Shaping a minibinder against a NifU family protein

A phenylalanine sits in a loop of the target, just ahead of a helix that begins with proline, threonine and arginine. Around it lies a site that mixes nonpolar side chains, positive charges and cysteine-bearing loops. The target is a SUF system NifU family Fe-S cluster assembly protein from a candidate division KSB1 bacterium, possibly a single domain of it, and the binder is a 73-residue minibinder with four helices. Every structure and outcome described here is a model prediction, not an experimental result.

Target sequence: MDLDDLYQEIILEHYKEPKNQGTVADANVHVEGRNPFCGDEIKLTMLVQEGIVQDIKFTGSGCAISQSSASVMTEHIKGKRVEEVKKLFEEFGHLVRGEEHMHEQIDDMDELSAFQGVSAFPTRVKCAMLAWNAMKEGIEKELERYAE

Starting binder: QNLFYRLLFLNSGDDEEYEERLAKLEEIDRLFDELMRSASEEERERVRDRFYEGDGDMDEMMEYFREELRERR

This is the structural model for those sequences.
Amino acid sequence: MDLDDLYQEIILEHYKEPKNQGTVADANVHVEGRNPFCGDEIKLTMLVQEGIVQDIKFTGSGCAISQSSASVMTEHIKGKRVEEVKKLFEEFGHLVRGEEHMHEQIDDMDELSAFQGVSAFPTRVKCAMLAWNAMKEGIEKELERYAE
Amino acid sequence: QNLFYRLLFLNSGDDEEYEERLAKLEEIDRLFDELMRSASEEERERVRDRFYEGDGDMDEMMEYFREELRERR
């Protein structure tokens, strides 16, 4: 099995059987994202406490890329500190936009690497980033609340 | 590879207008790539911000890219 076949399998698996689907019952963060090109929608709920994403779940409708990206994202950020999540957001953004950066050997990319081929299709980058942009917005709003 | 990504939309965009929507997405991808090949680094950053951060729909983005490309000729 070559690398492209593995990446395709990861995307399809997360589309067919997404992880962390649903709603976090005691969430303190609620955000939504929408792709204006196709109307894909993502709703996220998170419990963010003491700078840690304690839990995250999503619901939504849309293409396989947006849904599988949300599924893989929730697996990679659950339990992480918001500083680590911000770094991962930036690195995933660089990956899907096909941008070079100094941290190409980041070990926590794992299944996120399956999305690197999206960079050949700028309109698909918007699909891949939908859940990530919503997640970042929600964390920023929660952190802003505490800074006041 | 390209075909694989197209097939991923079968469950989300399978209506009468699917083919027209796909054609617009492909045109936008082509225009973006053409613009990036001819743009300065400052222009590339402006275009990325408009495209990735903006709220424009497909028709608005095609018009924007076509105007940007016309100005570079």

The phenylalanine is target F121, and binder N2 and Y5 initially rest against it. From the binder's second helix, L25, I28, D29 and F32 cover target F37 and the stretch from F121 to R124. Binder F51 and Y52 extend the interface toward target K126 and R97, while M58 and M61 add to the packing around target F37. Each round alters the working design, the best binder found up to that point.

The first round tests N2T/F4Y/D33G/D57N, and the predicted verdict is neutral. Binder position 2 lets go of target F121, while the new tyrosine in the first helix finds target Q8, I11 and G117 and forms a hydrogen bond with the backbone of A114. Position 33 loses a marginal contact, and 57 stays peripheral. Gains and losses may cancel, and the starting binder remains the working design.

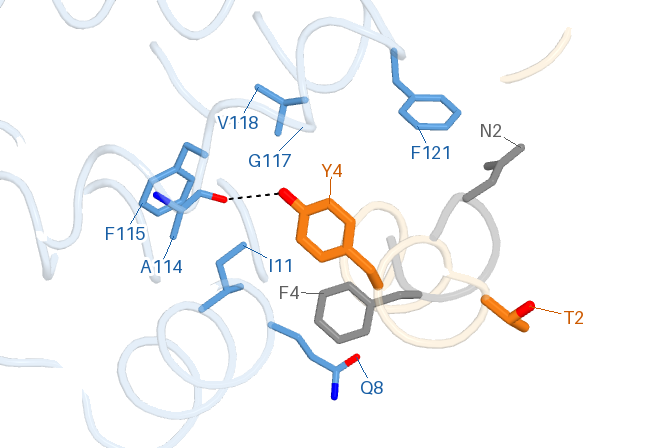
F4Y and N2T near target Q8, I11, G117 and F121, with old side chains gray, new ones orange and target residues blue. Throughout, dashed lines are the polar contacts of just the one model drawn; the discussion ignores those that don't recur across predictions.

Introducing F9L/F51Y/Y52Q/D55E greatly decreases the predicted affinity, and no reliable bound arrangement emerges. In the working design, binder F51 lies against target F37, P122, T123 and K126, and Y52 against R97 and V125, whereas positions 9 and 55 contribute little. An added hydroxyl in a close-fitting spot and the removal of the neighboring ring are both plausible causes. The variant is discarded.

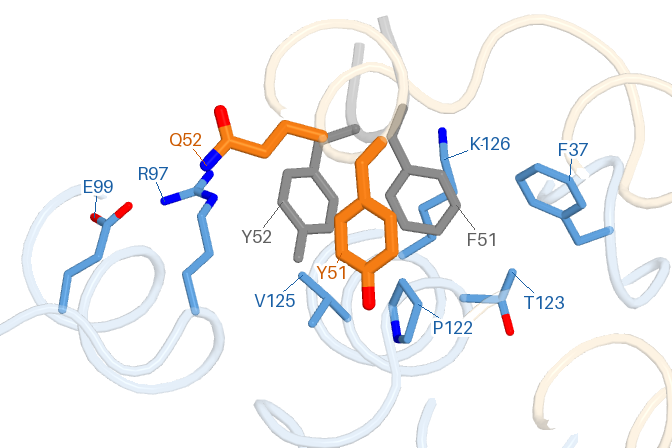
F51Y and Y52Q with target F37, R97, P122, T123, V125 and K126.

The L25S/F51V variant seemingly binds less well than the working design, according to the prediction. Serine at binder position 25 trades packing on target F37, T123 and R124 for a hydrogen bond to R124. Valine at 51 still meets target P122 and T123 but no longer reaches F37 or K126, and binder D29 loses several contacts. Uncovering target F37 from two sides may explain the loss, and neither substitution is kept.

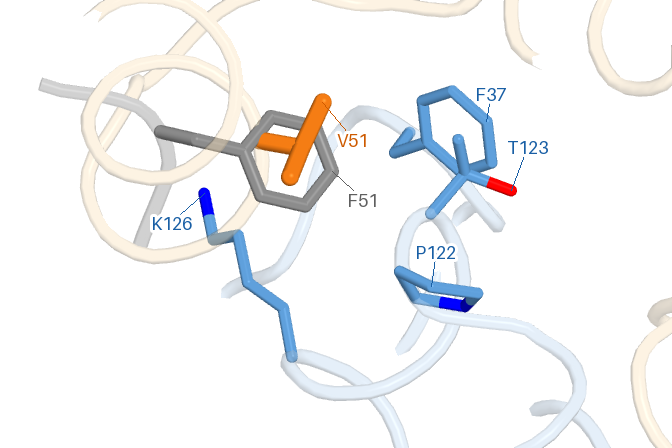
F51V beside target F37, P122, T123 and K126.

For L8A/G56D, the computed effect on binding is favorable. Leucine at binder position 8 only grazes target A64 and I65, yet the smaller alanine settles against I65. Binder Y5 gains target I11 and a hydrogen bond to the A114 backbone, and R6 meets target F121 as N2 leaves it. The first helix appears to reseat, although the loop aspartate, still marginal to target P36 and F37, could also contribute. Both substitutions enter the working design.

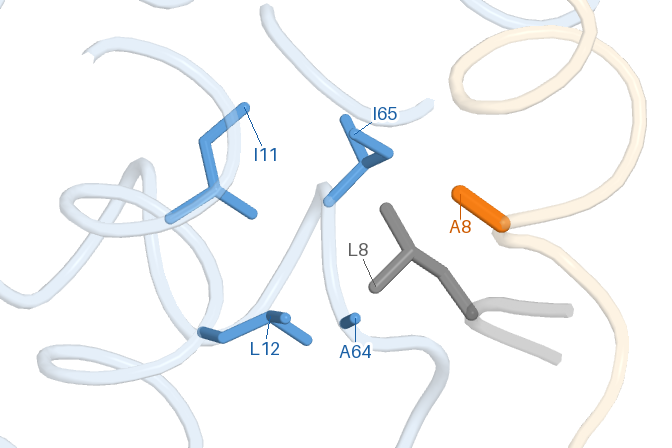
L8A near target I11, L12, A64 and I65.

With D29K/D33S/Y52Q/D57N present, the binder's hold is expected to loosen drastically, and the complex cannot be modelled with confidence. Binder D29 ordinarily lies along target F121, P122 and T123, with hydrogen bonds to T123 that include its backbone. Lysine cannot accept such bonds and brings positive charge toward target R124. Positions 33 and 57 are peripheral, but Y52Q is shared with the earlier collapse and is also suspect. The set is dropped.

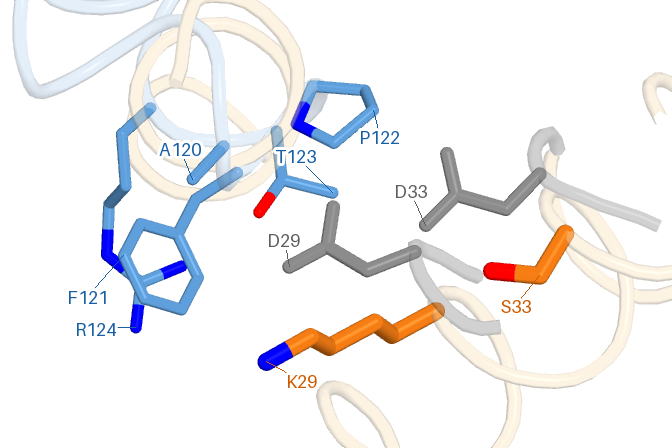
D29K and D33S, laid onto the earlier design's pose, with target A120 through R124.

The next round tests F4W/N11D, and the predicted verdict is neutral. Binder F4 by now touches target Q8, I11 and L12. The larger tryptophan lies among target I11, I65, F115, G117, V118, F121 and R124, with a hydrogen bond to the G117 backbone. The binder shifts, however, and its Y5 loses target I11, A114 and G117, while D11 only brushes target Y15. One aromatic residue may simply be displacing another, and the working design stands.

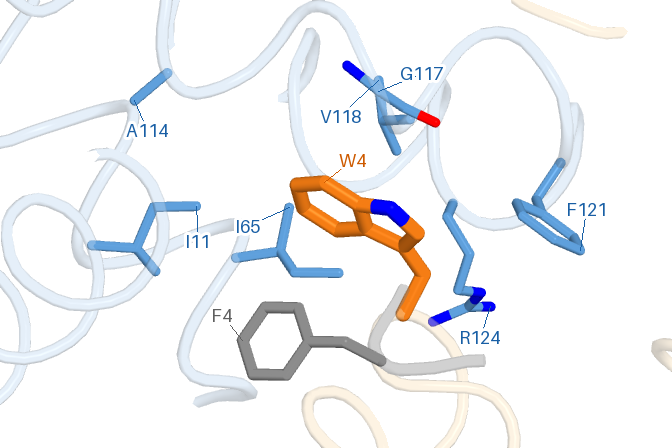
F4W among target I11, I65, G117, V118, F121 and R124, with the old binder laid onto the new pose.

Introducing A8S/D56E leaves the predicted affinity essentially unchanged. Serine at binder position 8 meets target I65 as alanine does, and the longer acid at 56 remains at the fringe of target P36 and F37. These conservative substitutions preserve the contacts and are not adopted.

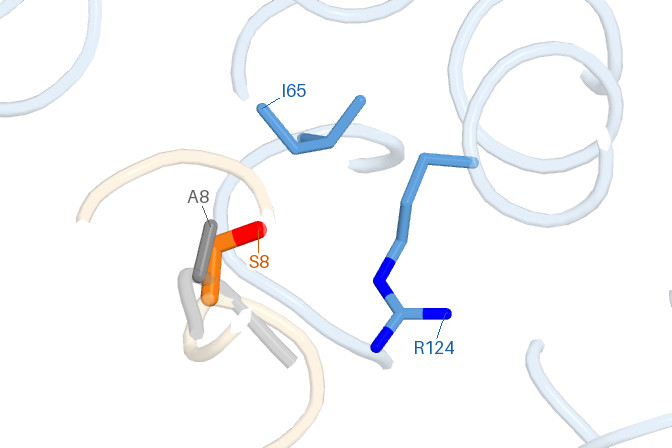
A8S with target I65 and R124.

The A8Y/F32H variant appears, in the model, to bind about as well as the working design. Tyrosine at binder position 8 exchanges target I65 for L12 and A64, which suggests that small size is not a strict requirement here. Histidine at 32 keeps a flat ring against target P122, as phenylalanine does. Neither is carried forward.

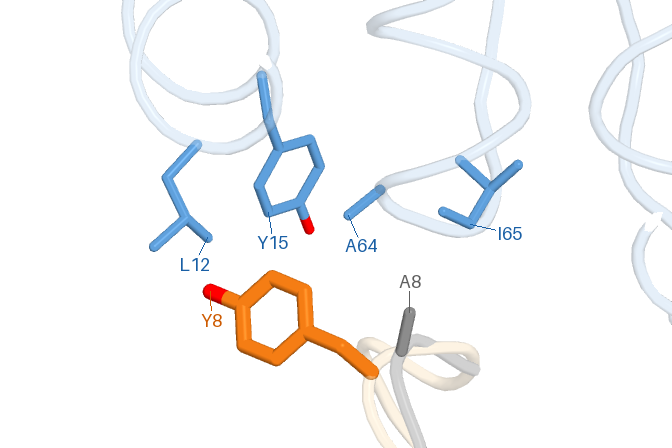
A8Y near target L12, Y15, A64 and I65.

For F9Y/L25W/D29Y/D55M, the computed effect is strongly unfavorable, with no trustworthy placement of the binder. Before the change, binder F9 contacts target C38, C63, R124 and C127, and D55 is peripheral. Binder L25 and D29 both lie against target T123, where two bulky rings probably crowd the interface and sacrifice the aspartate's hydrogen bonds. The individual causes cannot be separated, and the variant is set aside.

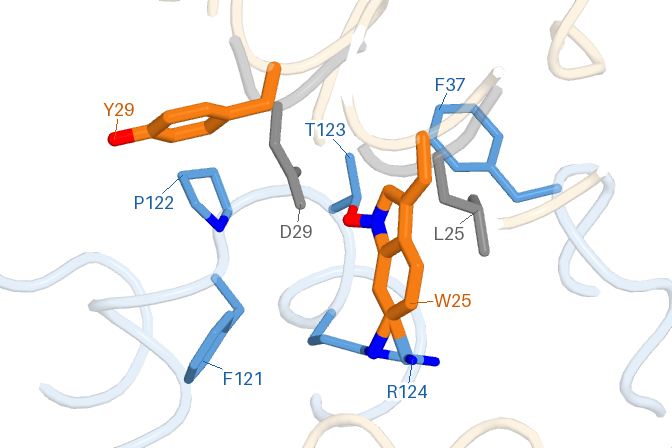
D29Y and L25W with target F37 and F121 through R124.

With F4L/F32L present, the hold is predicted to loosen. Leucine at binder position 4 retains target Q8 and I11 but loses L12, and binder R6 leaves target F121. Leucine at 32 still meets target P122, though without the ring face that often suits a proline. Either lost ring could be responsible, and both phenylalanines stay.

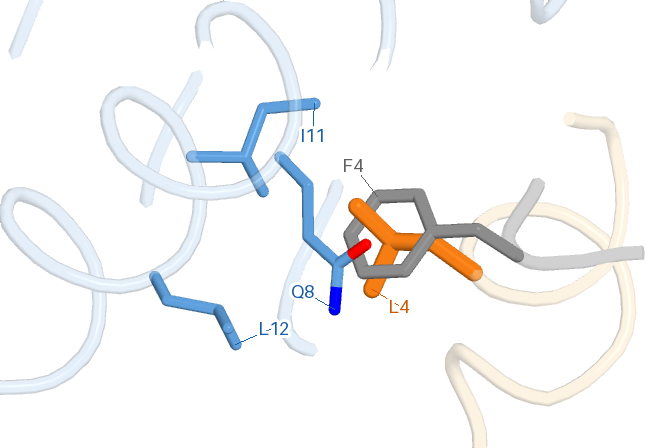
F4L beside target Q8, I11 and L12.

The following round tests F4W/S12K/L25S/D33H, and the predicted verdict is a gain. The binder shifts, and tryptophan again moves from the target's first helix into the pocket around I65, F115, V118 and F121, bonding to the G117 backbone. Binder K12 reaches target C63, where serine makes no lasting contact. Binder S25 gives up target F37 but keeps T123 and forms a hydrogen bond with R124. Histidine at 33 turns a glancing contact into packing on target A120 and P122 and a bond to the A120 backbone. Since F4W and L25S have each appeared without a gain, the benefit seems to depend on their companions. All four join the working design.

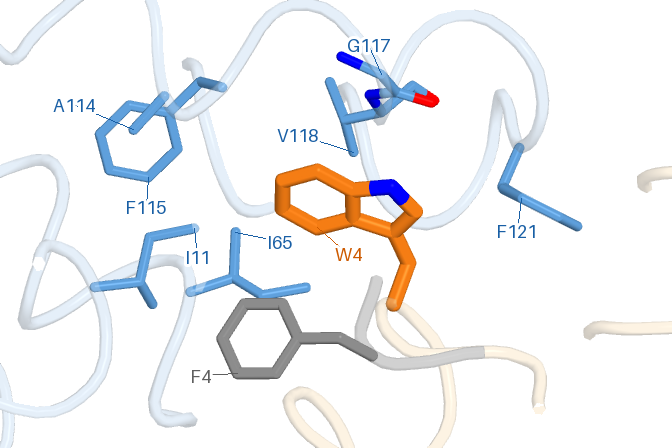
F4W with target I11, I65, F115, G117, V118 and F121, the old binder laid onto the new pose.

Introducing E19K/D57V leaves the predicted affinity about where it is. Binder position 19 has no stable contact with either charge, and 57 only skims target P36 and F37 as aspartate or valine. Their place outside the main interface probably explains the tolerance, and neither substitution is retained.

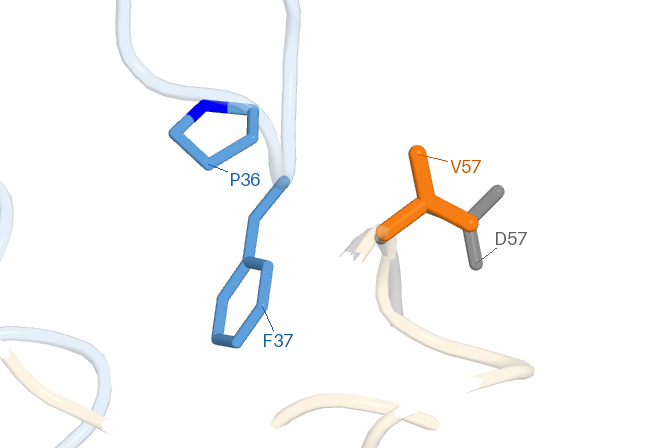
D57V near target P36 and F37.

The F9L/D55W variant seemingly has a lower computed affinity than the working design. Binder position 9 loses a faint contact with target R124, while tryptophan at 55 turns a slight touch on target P36 into packing on R34 and P36. The contacts do not explain the decline, and the variant is discarded.

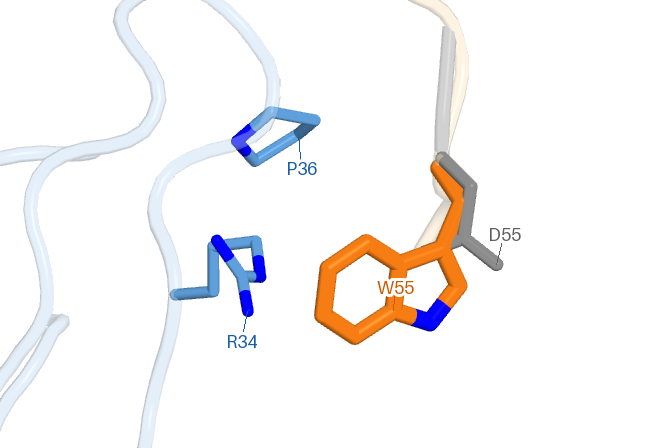
D55W beside target R34 and P36.

For W4F/Y5R/A8Q/M61F, the predicted effect is unfavorable. Phenylalanine at binder position 4 occupies much of the pocket but loses target I11 and the bond to G117, making a backbone bond to R124 instead. Binder positions 5 and 8 both stop packing on target R124, whose charge may repel the new arginine. Position 61 still meets target F37, though binder I28 no longer does. The losses are spread widely, and the working design is unchanged.

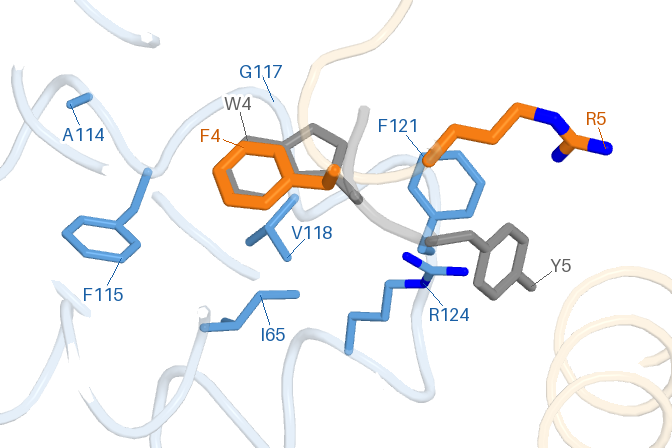
W4F and Y5R with target I65, F115, G117, V118, F121 and R124.

With Y5F/L10T present, the modelled hold loosens. Without its hydroxyl, the ring at binder position 5 leaves target F121 and only grazes R124. The shorter threonine at 10 nearly loses target Y15, and binder W4 and I28 lose target R124 and F37, respectively. The hydroxyl may help position the helix, but the lost leucine could matter as much. Neither substitution is kept.

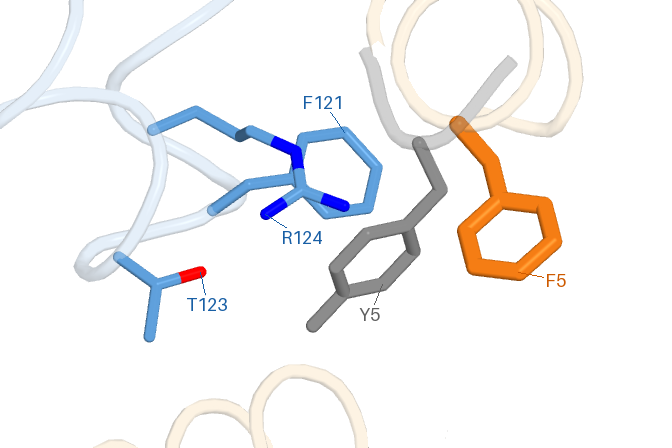
Y5F near target F121, T123 and R124.

Another round tests L7F/S25K, and the predicted verdict is a loss. Binder L7 spans target I11, L12, A64 and I65, whereas phenylalanine loses the latter two and turns toward Q8. Lysine at 25 replaces a hydrogen bond to target R124 with a nearby like charge, and binder W4 loses target F121 and R124. Poorer fit and repulsion are both credible reasons, and the pair is dropped.

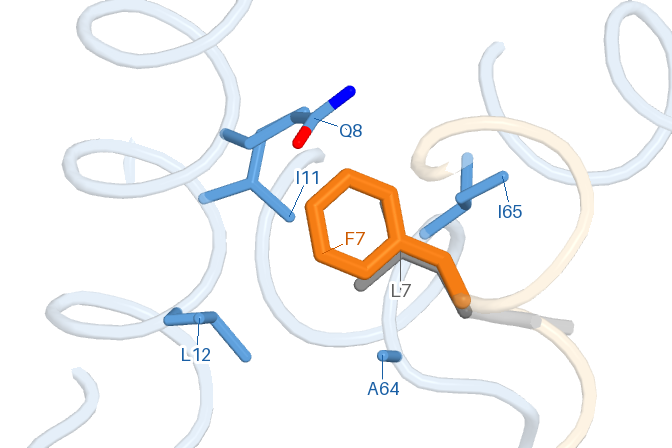
L7F with target Q8, I11, L12, A64 and I65.

Introducing L3E/Y5W/R6F/M58S decreases the predicted affinity. Glutamate at binder position 3 scarcely reaches target Q8, on which leucine packs, and tryptophan at 5 keeps target F121 but loses R124. Position 6 loses a faint contact, while serine at 58 still meets target F37. New contacts with target C38 and C63 apparently fail to offset the poorer seating of the first helix, so the working design stands.

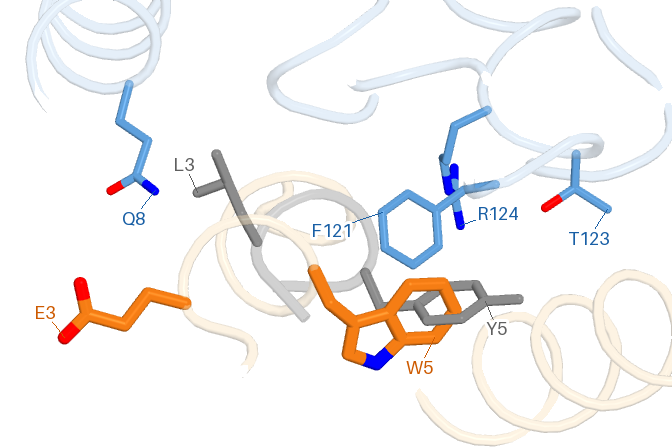
Y5W and L3E with target Q8, F121, T123 and R124.

The N2S/Y18V variant appears, by prediction, to bind more tightly than the working design. Serine at binder position 2 rests on target F121 as asparagine does, and position 18 has no consistent contact before or after. Binder Y5, however, gains a hydrogen bond to target T123. The effect seems indirect, perhaps a small adjustment of the first helix, and both substitutions are carried forward.

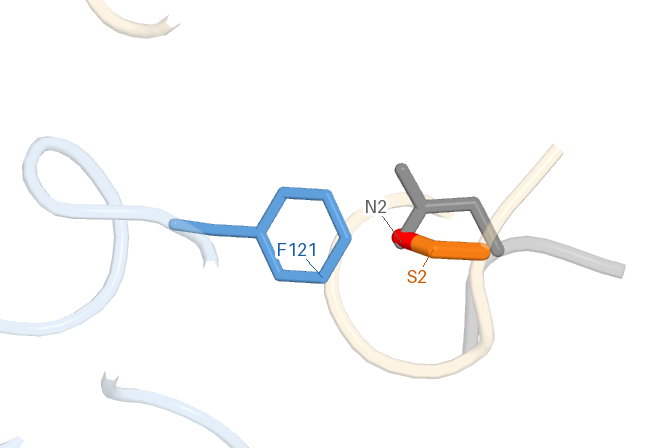
N2S beside target F121.

With W4I/D56F present, the hold is expected to loosen severely. Isoleucine at binder position 4 abandons the pocket and only brushes target Q8 and I11. Binder Y5 loses its bond to target T123, and L7 loses target I11 and A64. Because position 56 stays marginal, the emptied pocket is the likelier cause. The variant is discarded.

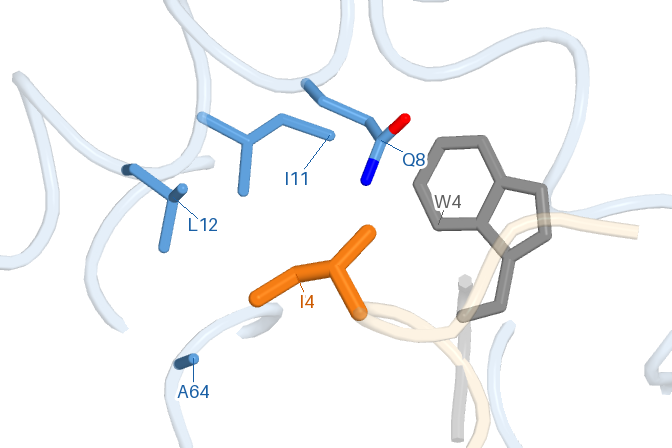
W4I near target Q8, I11, L12 and A64, with the old binder laid onto the new pose.

The best design overall carries N2S/F4W/L8A/S12K/Y18V/L25S/D33H/G56D. It is predicted to bind far better than the starting binder, through a confidently modelled interface.

Final binder: QSLWYRLAFLNKGDDEEVEERLAKSEEIDRLFHELMRSASEEERERVRDRFYEGDDDMDEMMEYFREELRERR

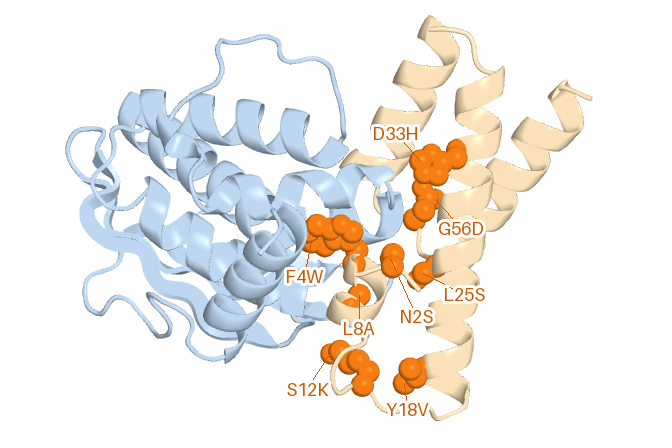
The whole final complex, with the target pale blue, the binder pale orange and side chains that differ from the start as orange spheres.

The predictions favor a binder that occupies two neighboring surfaces. On the first, tryptophan at binder position 4 fills the pocket lined by target I11, I65, F115, V118 and F121 and bonds to the G117 backbone, although it brings a gain only alongside other substitutions. It is supported by tyrosine at 5, which bonds to target T123, and leucines at 7 and 10. On the second, around target F37 and P122 to K126, the favored binder has serine at 25 and aspartate at 29 for hydrogen bonding, histidine at 33, rings at 32, 51 and 52, and nonpolar side chains at 28, 58 and 61.

The predictions argue against an aliphatic residue at binder position 4, lysine or bulky rings at 25 and 29 near target T123 and R124, and smaller side chains at 51 and 52. Binder positions 19 and 57 appear permissive. Because every substitution is tested alongside others, these preferences remain inferences from combinations.